# Tuning an antibody Fv against a bacterial uracil-DNA glycosylase-like protein

The target is a bacterial uracil-DNA glycosylase-like domain-containing protein, or possibly one domain of it: MGHKYEKRGAKRLHKKPSEPEIAACRPWLEAELDLIKPSIIVCLGATAAQALMGKEARVTRIRGQFLPHEAAEYITATIHPSALLRMPEEEKRHEEYRLFVEDLRKVKEKLS

The starting antibody Fv is: VH: EVQLVESGGGLVQPGGSLRLSCAASEFPISYFNMSWVRQAPGKGLEWVSVIKYTGDIYYADSVKGRFTISRDNSKNTLYLQMNSLRAEDTGVYYCARSNRGVLRYWGQGTLVTVSS VL: DIQMTQSPSSLSASVGDRVTITCQASQDVGYDVNWYQQKPGKAPKLLIFDASNLYTGVPSRFSASGSGTDFTFTISSLQPEDIATYYCHQSYSDIETFGQGTRLEIK

This is the structural model for those sequences.
Amino acid sequence: MGHKYEKRGAKRLHKKPSEPEIAACRPWLEAELDLIKPSIIVCLGATAAQALMGKEARVTRIRGQFLPHEAAEYITATIHPSALLRMPEEEKRHEEYRLFVEDLRKVKEKLS
Amino acid sequence: EVQLVESGGGLVQPGGSLRLSCAASEFPISYFNMSWVRQAPGKGLEWVSVIKYTGDIYYADSVKGRFTISRDNSKNTLYLQMNSLRAEDTGVYYCARSNRGVLRYWGQGTLVTVSS
Amino acid sequence: DIQMTQSPSSLSASVGDRVTITCQASQDVGYDVNWYQQKPGKAPKLLIFDASNLYTGVPSRFSASGSGTDFTFTISSLQPEDIATYYCHQSYSDIETFGQGTRLEIK
């Protein structure tokens, strides 16, 4: 059978021309990203980063950088916040929190 | 600057095979949907195939079963393996990078001629 | 496959004229129609994306509108450098299609 590919039952949601926006990335369906059309994607954690940038993607190598991508003008990554909550050592947890906030500050600056 | 450079075109007999390459620079090919678009002499554009950043692959009905799109992310190169070639496959083959489904960057094209 | 029927197939106009090209999709494609310009011997060049958005660096005399099945592309005041073939393109489906093209000449 020569069937055409259909996205989510052959229907696409239409989006108005929009302002720049940020999408915090978890495992996104392609159709959701096509609808939102974010200016910047921020991947939270390794699973999200690998879904969009491939299995070799590492948060530690990507964080602090802004890379081009199909789904947005820029993509970046940082740790998933839940990883902070699970860190047993308080000193390491506080340092990672500080780095996480710095990652997000850079995203805010990129939007300016 | 973003560049796409196609190669591998040439003269081939009907029933033959040819592999096209598209070397990409200044961006990781795996982050984008990458497409092949062809144009027969004096004719319009015909979309051929895409490999999406997700790895999903689609083909035009006219080439399905005969052509295979692939990529090598370590070489940052897109490929089109063309088998069982026919005279109607003759044309210039363009590599294109999309952004949000829109074909923004195009290579210069490589000519494929299928003739006895 | 979604067919894109483009009209006219060729067009001759004078410098300064308003030029209109239409494209009809065989089914609803939302706003996912893009317009390209191709000059002889060159690769296509994006002009307009998502039905109406002017791509960066494209002169403001180019515009487009439409949604669903009916799309229109306009050059408000034709210039000599606008001699080219113009294509509409739907990117709604994962199997994409182009219109057959409109060849534009200066009278």

Binder residues carry H: for the heavy chain or L: for the light chain, and target residues have no prefix. Numbering runs sequentially along each chain rather than following an antibody scheme. Every structure here, and every gain, loss or tie, is computed rather than measured.

The site combines the target loop from Leu67 to Glu73 with helical residues, some charged (Arg26, Glu30, Asp34) and some hydrophobic (Leu33, Leu52, Met53). At the start, all three heavy-chain CDRs hydrogen-bond to Glu70, while H:Tyr31, H:Phe32 and H:Tyr53 pack around His69. Salt bridges join H:Lys52 to Glu30 and L:Asp50 to Lys37. Each candidate makes one change to the running best, initially the starting design.

## 1. L:Ile95Thr

L:Ile95Thr leaves predicted binding about the same. Neither isoleucine nor the smaller, polar threonine makes lasting contact with the target from this CDR-L3 position, so isoleucine stays.

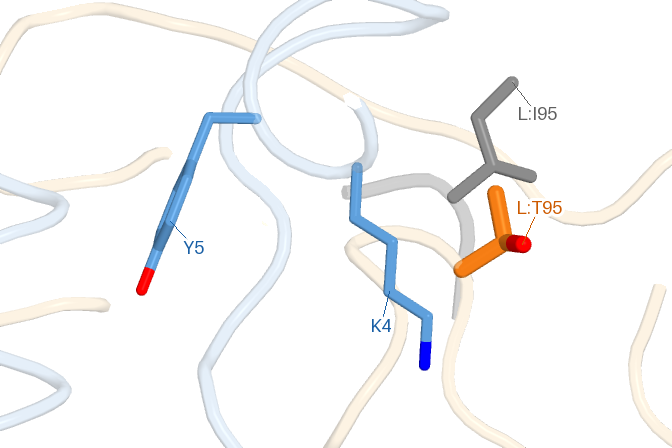
L:Ile95Thr near Lys4 and Tyr5, with the old side chain in gray, the new one in orange and target residues in blue. Here and below, any dashes link polar atoms that lie close in one sampled model; the text follows the consensus of the predictions, so the two can differ.

## 2. L:Ser93Asn

With L:Ser93Asn, computed binding holds level. This CDR-L3 position stays off the target with either polar side chain. The pose adjusts and H:Arg100 settles against Ala72, with no evident benefit, and the change is dropped.

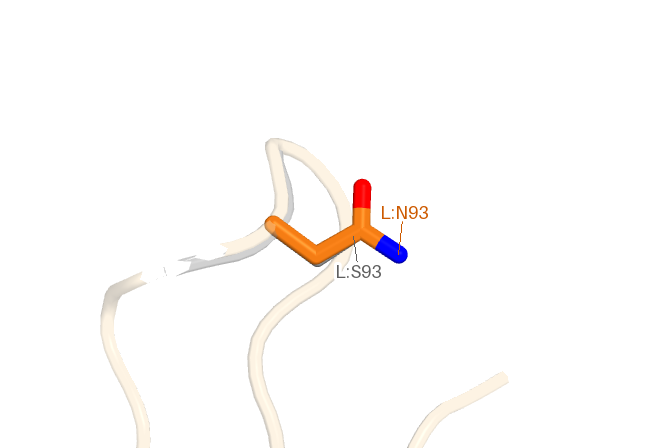
L:Ser93Asn, with the old binder overlaid on the new pose and no target residue near enough to draw.

## 3. H:Tyr58Glu

H:Tyr58Glu is neutral by the score. Neither the ring nor the acid engages the target from this spot in CDR-H2. In the shifted pose, H:Asn99 hydrogen-bonds to the Ala72 backbone and H:Arg100 rests on that residue, but extra contacts need not mean a better design. Tyrosine remains.

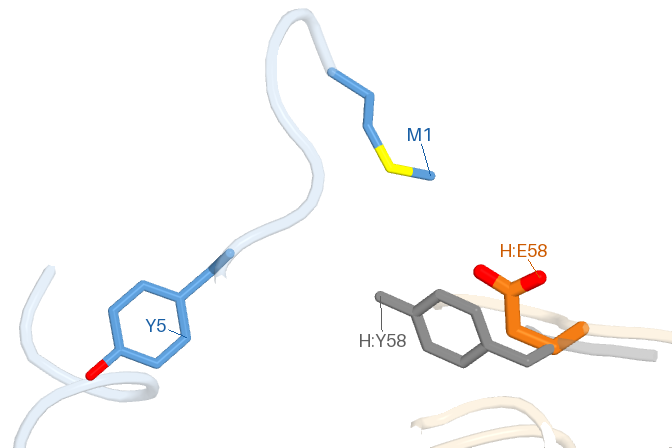
H:Tyr58Glu with target residues Met1 and Tyr5.

## 4. H:Tyr53Arg

H:Tyr53Arg is predicted to diminish binding sharply. The CDR-H2 tyrosine lies against Leu52, His69 and Glu70, whereas the arginine variant cannot be placed reliably on the target. A flexible, charged chain is probably a poor substitute for a ring in this partly hydrophobic spot, even with Glu70 nearby. The change is rejected.

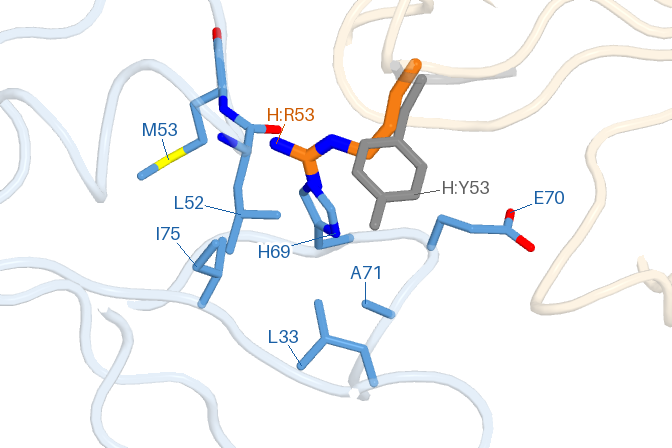
H:Tyr53Arg overlaid on the earlier pose, among Leu33, Leu52, Met53, His69 and Glu70.

## 5. H:Asn33Asp

H:Asn33Asp gives a far poorer predicted binder. In CDR-H1, the asparagine packs against Glu70 and hydrogen-bonds to it through both backbone and side chain. The variant has no dependable pose to inspect, but the likely problem is that aspartate replaces a hydrogen-bond donor with a negative charge beside another acid. Asparagine stays.

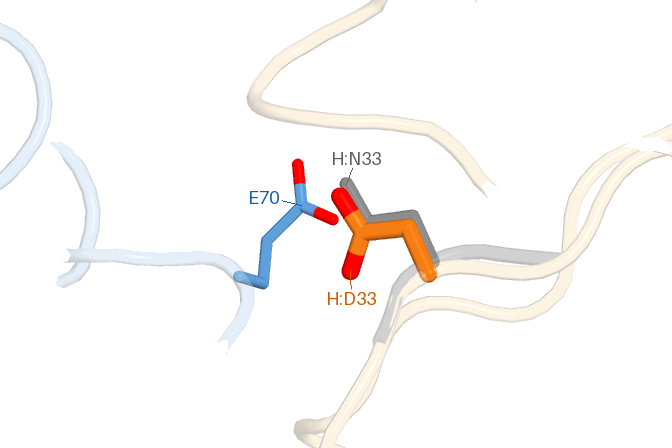
H:Asn33Asp superimposed on the earlier pose beside Glu70.

## 6. L:Tyr31Trp

Predicted binding is essentially unchanged by L:Tyr31Trp. The CDR-L1 tyrosine only grazes His14, while tryptophan leans on Arg12 in a shifted pose that also brings H:Arg100 onto Ala72. This added packing seems to count for little, and the change is not kept.

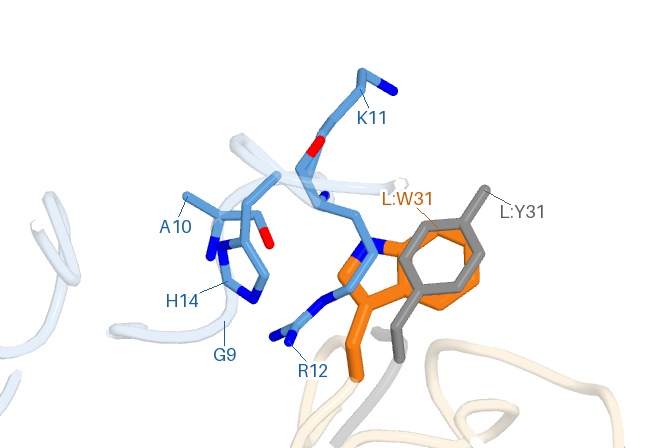
L:Tyr31Trp alongside Gly9, Ala10, Lys11, Arg12 and His14.

## 7. L:Tyr92Gln

L:Tyr92Gln roughly ties with the running best by the score. Although the pose moves, both side chains merely brush Arg12, suggesting that this CDR-L3 ring contributes little. The starting design stands.

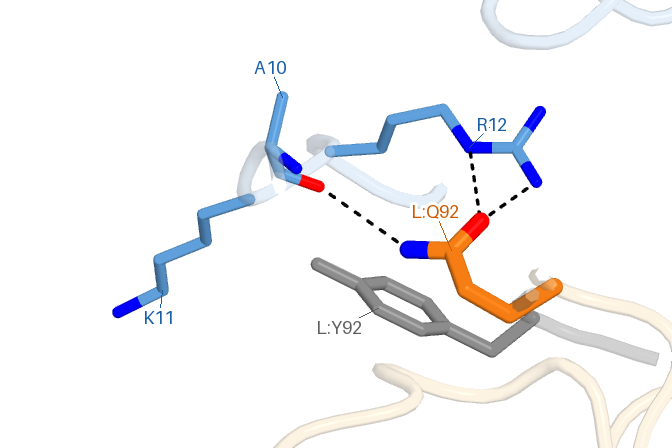
L:Tyr92Gln near Ala10, Lys11 and Arg12.

## 8. H:Tyr53His

The H:Tyr53His candidate is predicted to bind more weakly. Tyrosine's seat on Leu52, His69 and Glu70 gives way to an uncertain binding pose. Histidine is aromatic, but it may be too small and polar to cover the same surface, so tyrosine is retained.

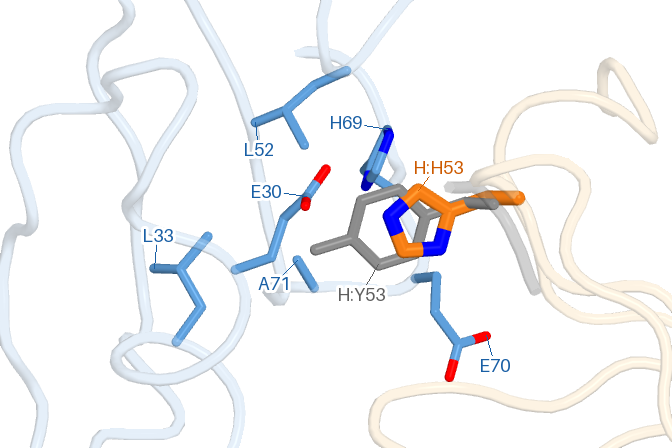
H:Tyr53His with Glu30, Leu33, Leu52, His69, Glu70 and Ala71.

## 9. H:Ser98Asn

H:Ser98Asn makes no clear difference to computed binding. The CDR-H3 serine hydrogen-bonds to Glu70, which asparagine only skims. Either that bond is dispensable or the shifted pose compensates by placing H:Arg100 against Ala72. Serine stays.

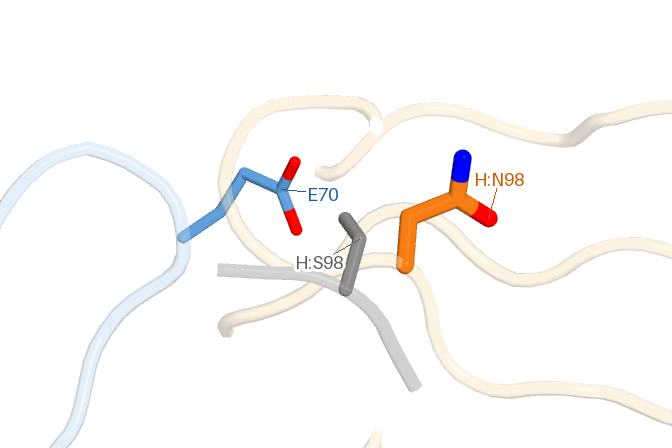
H:Ser98Asn next to Glu70.

## 10. H:Arg100Trp

Computed binding goes down with H:Arg100Trp. This CDR-H3 arginine lies along Lys37 and hydrogen-bonds to the Pro38 backbone, while its own backbone holds Glu70. In a shifted pose, tryptophan keeps the Lys37 and Glu70 contacts, covers Ala71 and Ala72, and bonds to the Ala71 backbone instead of Pro38.

Losing the Pro38 bond, or a positive charge near an acidic loop, may outweigh the new packing. Arginine is kept.

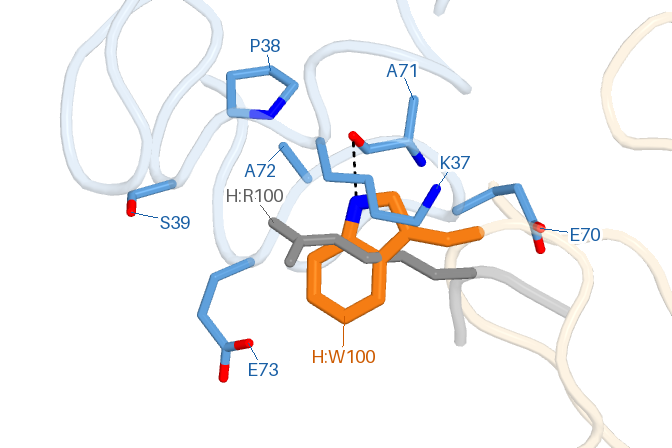
H:Arg100Trp with Lys37, Pro38, Ser39 and the stretch from Glu70 to Glu73.

## 11. H:Asn99Arg

H:Asn99Arg is predicted to boost binding. The CDR-H3 asparagine hydrogen-bonds to the backbones of His69 and Glu70, whereas arginine stretches along Glu70 and Glu73. As the pose shifts, the H:Thr54 backbone bonds to Arg26, H:Arg100 bonds to the Ala71 backbone, and L:Asp50 loses its salt bridge to Lys37.

A long, positive side chain plausibly suits this acidic loop, though the rearrangement may also contribute. This candidate becomes the running best.

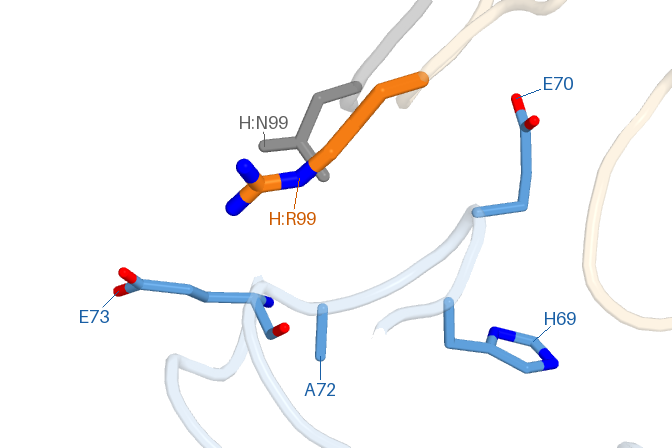
H:Asn99Arg beside His69, Glu70, Ala72 and Glu73.

## 12. H:Lys52Arg

H:Lys52Arg is inferior to the new running best by the score. Both residues form a salt bridge from CDR-H2 to Glu30, so that contact does not explain the loss. The pose moves, perhaps to accommodate the bulkier guanidinium group. Lysine remains.

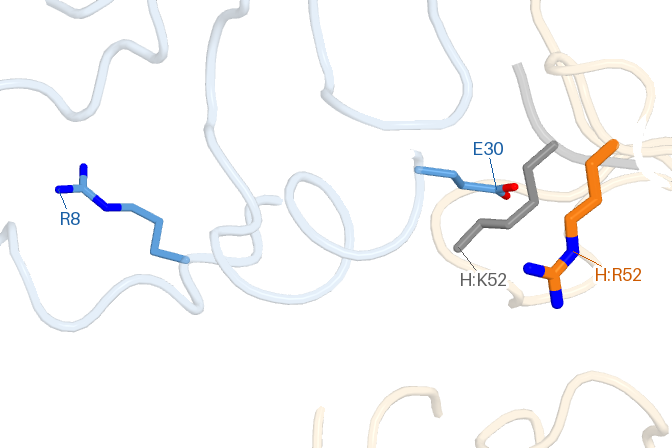
H:Lys52Arg with Arg8 and Glu30.

## 13. H:Gly101Arg

With H:Gly101Arg, the Fv is predicted to bind more tightly. This CDR-H3 position bonds to Glu70 through its backbone both before and after. The pose shifts, giving H:Ser30 a hydrogen bond to the Met53 backbone and costing H:Arg100 its bond to Ala71.

The new side chain shows no clear contact at this stage, so the cause is uncertain, although positive charge near Glu30 and Asp34 could help. The change is carried forward with H:Asn99Arg.

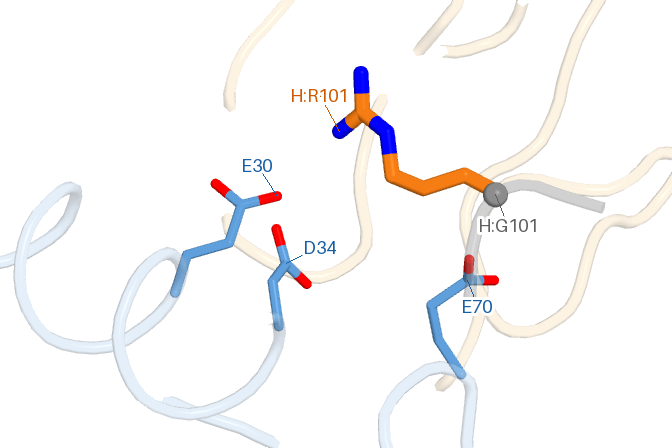
H:Gly101Arg near Glu30, Asp34 and Glu70.

## 14. H:Ser30Pro

H:Ser30Pro has little effect on predicted binding. Proline gives up the CDR-H1 serine's hydrogen bond to the Met53 backbone and makes only glancing contact there. Meanwhile H:Arg101 gains a salt bridge to Glu30, which may offset the loss. The running best keeps serine.

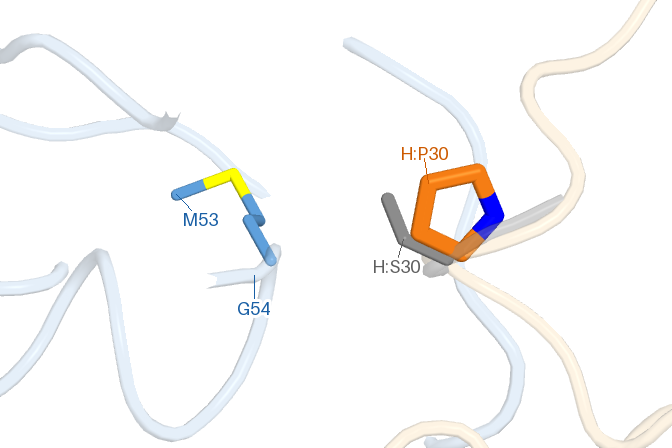
H:Ser30Pro beside Met53 and Gly54.

## 15. H:Tyr53Ser

Computed binding goes down steeply with H:Tyr53Ser. Serine loses the ring's packing against Leu52 and scarcely reaches His69 and Glu70. In the altered pose, Glu30 pairs with H:Arg101, but it loses its packing with H:Thr54 and sits near the like-charged L:Asp94. The missing ring is probably the main cost, and the change is discarded.

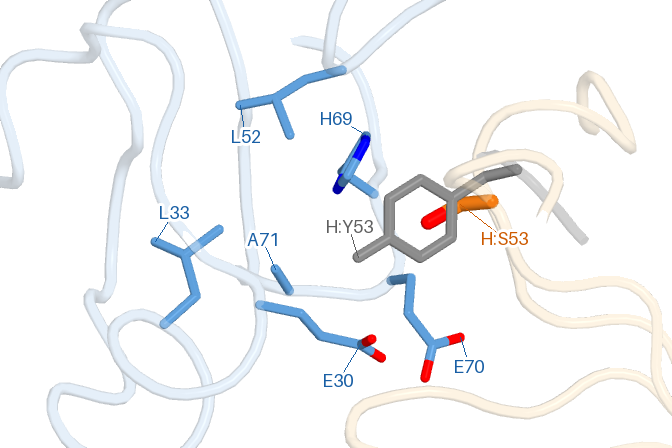
H:Tyr53Ser among Glu30, Leu33, Leu52, His69, Glu70 and Ala71.

## 16. H:Tyr53Pro

H:Tyr53Pro is predicted to bind much more weakly. Proline replaces tyrosine's close packing with faint contacts to Ala51, Leu52, Gly54, His69 and Glu70. Glu30 again gains H:Arg101, loses H:Thr54 and lies close to L:Asp94. A compact nonpolar ring apparently cannot fill in for a large aromatic one, so tyrosine stays.

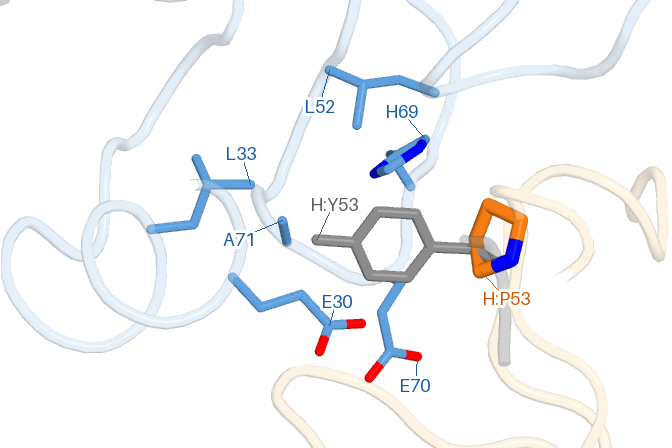
H:Tyr53Pro shown with Glu30, Leu33, Leu52, His69, Glu70 and Ala71.

## 17. L:Tyr31Val

L:Tyr31Val is a comparable predicted binder. In the running best this CDR-L1 tyrosine has no persistent target contact, and valine makes none either. The salt bridge from H:Arg101 to Glu30 appears without any clear gain, and the change is not adopted.

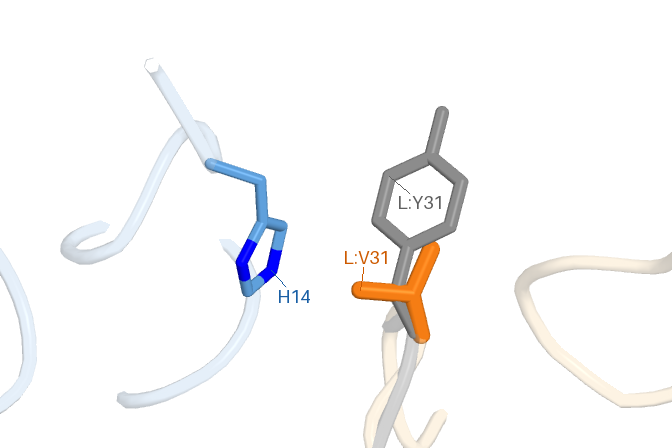
L:Tyr31Val near His14, with the old binder overlaid on the new pose.

## 18. H:Asp56Ser

Computed binding goes up with H:Asp56Ser. The CDR-H2 aspartate forms a salt bridge with Arg26 but also sits close to the negative Glu30. Serine gives up the bridge and hydrogen-bonds to Glu30. Around it, H:Lys52 now packs against Glu30, H:Thr54 hydrogen-bonds to the same residue, and H:Tyr53 extends its packing to Ala71.

Relieving the repulsion probably lets the loop settle more closely, which seems to be worth more than the lost bridge. The change is kept.

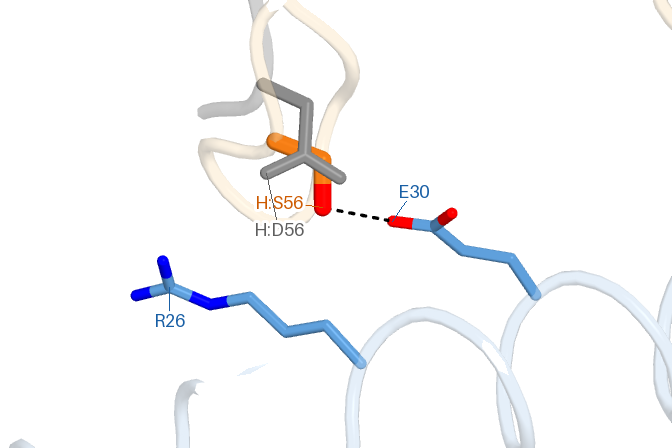
H:Asp56Ser with Arg26 and Glu30.

## The final design and what the target wants

The overall best combines H:Asn99Arg, H:Gly101Arg and H:Asp56Ser. It is a far better predicted binder than the start, and its interface is modelled with confidence.

Its sequence is: VH: EVQLVESGGGLVQPGGSLRLSCAASEFPISYFNMSWVRQAPGKGLEWVSVIKYTGSIYYADSVKGRFTISRDNSKNTLYLQMNSLRAEDTGVYYCARSRRRVLRYWGQGTLVTVSS VL: DIQMTQSPSSLSASVGDRVTITCQASQDVGYDVNWYQQKPGKAPKLLIFDASNLYTGVPSRFSASGSGTDFTFTISSLQPEDIATYYCHQSYSDIETFGQGTRLEIK

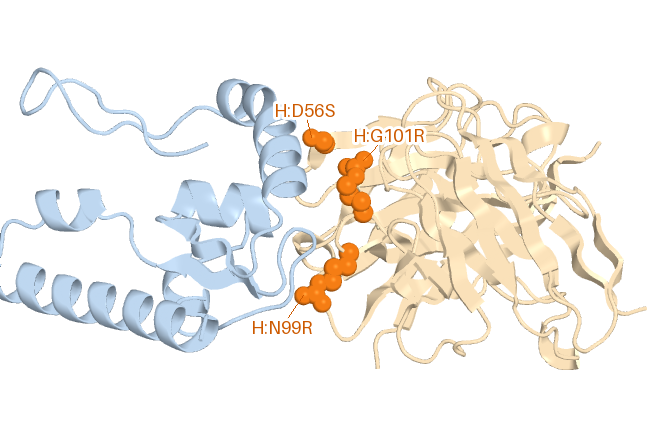
The whole final complex, with the target in pale blue, the binder in pale orange and side chains that differ from the start as orange spheres.

The predictions favor a heavy-chain interface built around Glu70, held by the neutral amide of H:Asn33 and by backbone groups of CDR-H1 and CDR-H3. Beside it, they favor a large aromatic at H:Tyr53, where arginine, histidine, serine and proline all fall short. H:Tyr31 and H:Phe32 also pack against the target loop, though no candidate tests them.

In CDR-H3, the preference is for long, positive side chains. In the final model, H:Arg99 lies on Glu70 and bonds to the backbones of His69, Ala72 and Glu73, H:Arg100 reaches the Pro38 backbone, and H:Arg101 forms a salt bridge with Asp34. Facing Glu30, the favored combination is lysine at H:Lys52 and a small, neutral hydrogen-bonding residue at H:Ser56.

The predictions argue against placing acids beside Glu70 or Glu30, replacing H:Tyr53, trading H:Arg100 for aromatic bulk, or assuming arginine can stand in for H:Lys52. The light-chain changes tried make little difference, although L:Asp94 remains close to Glu30 as an untested charge mismatch.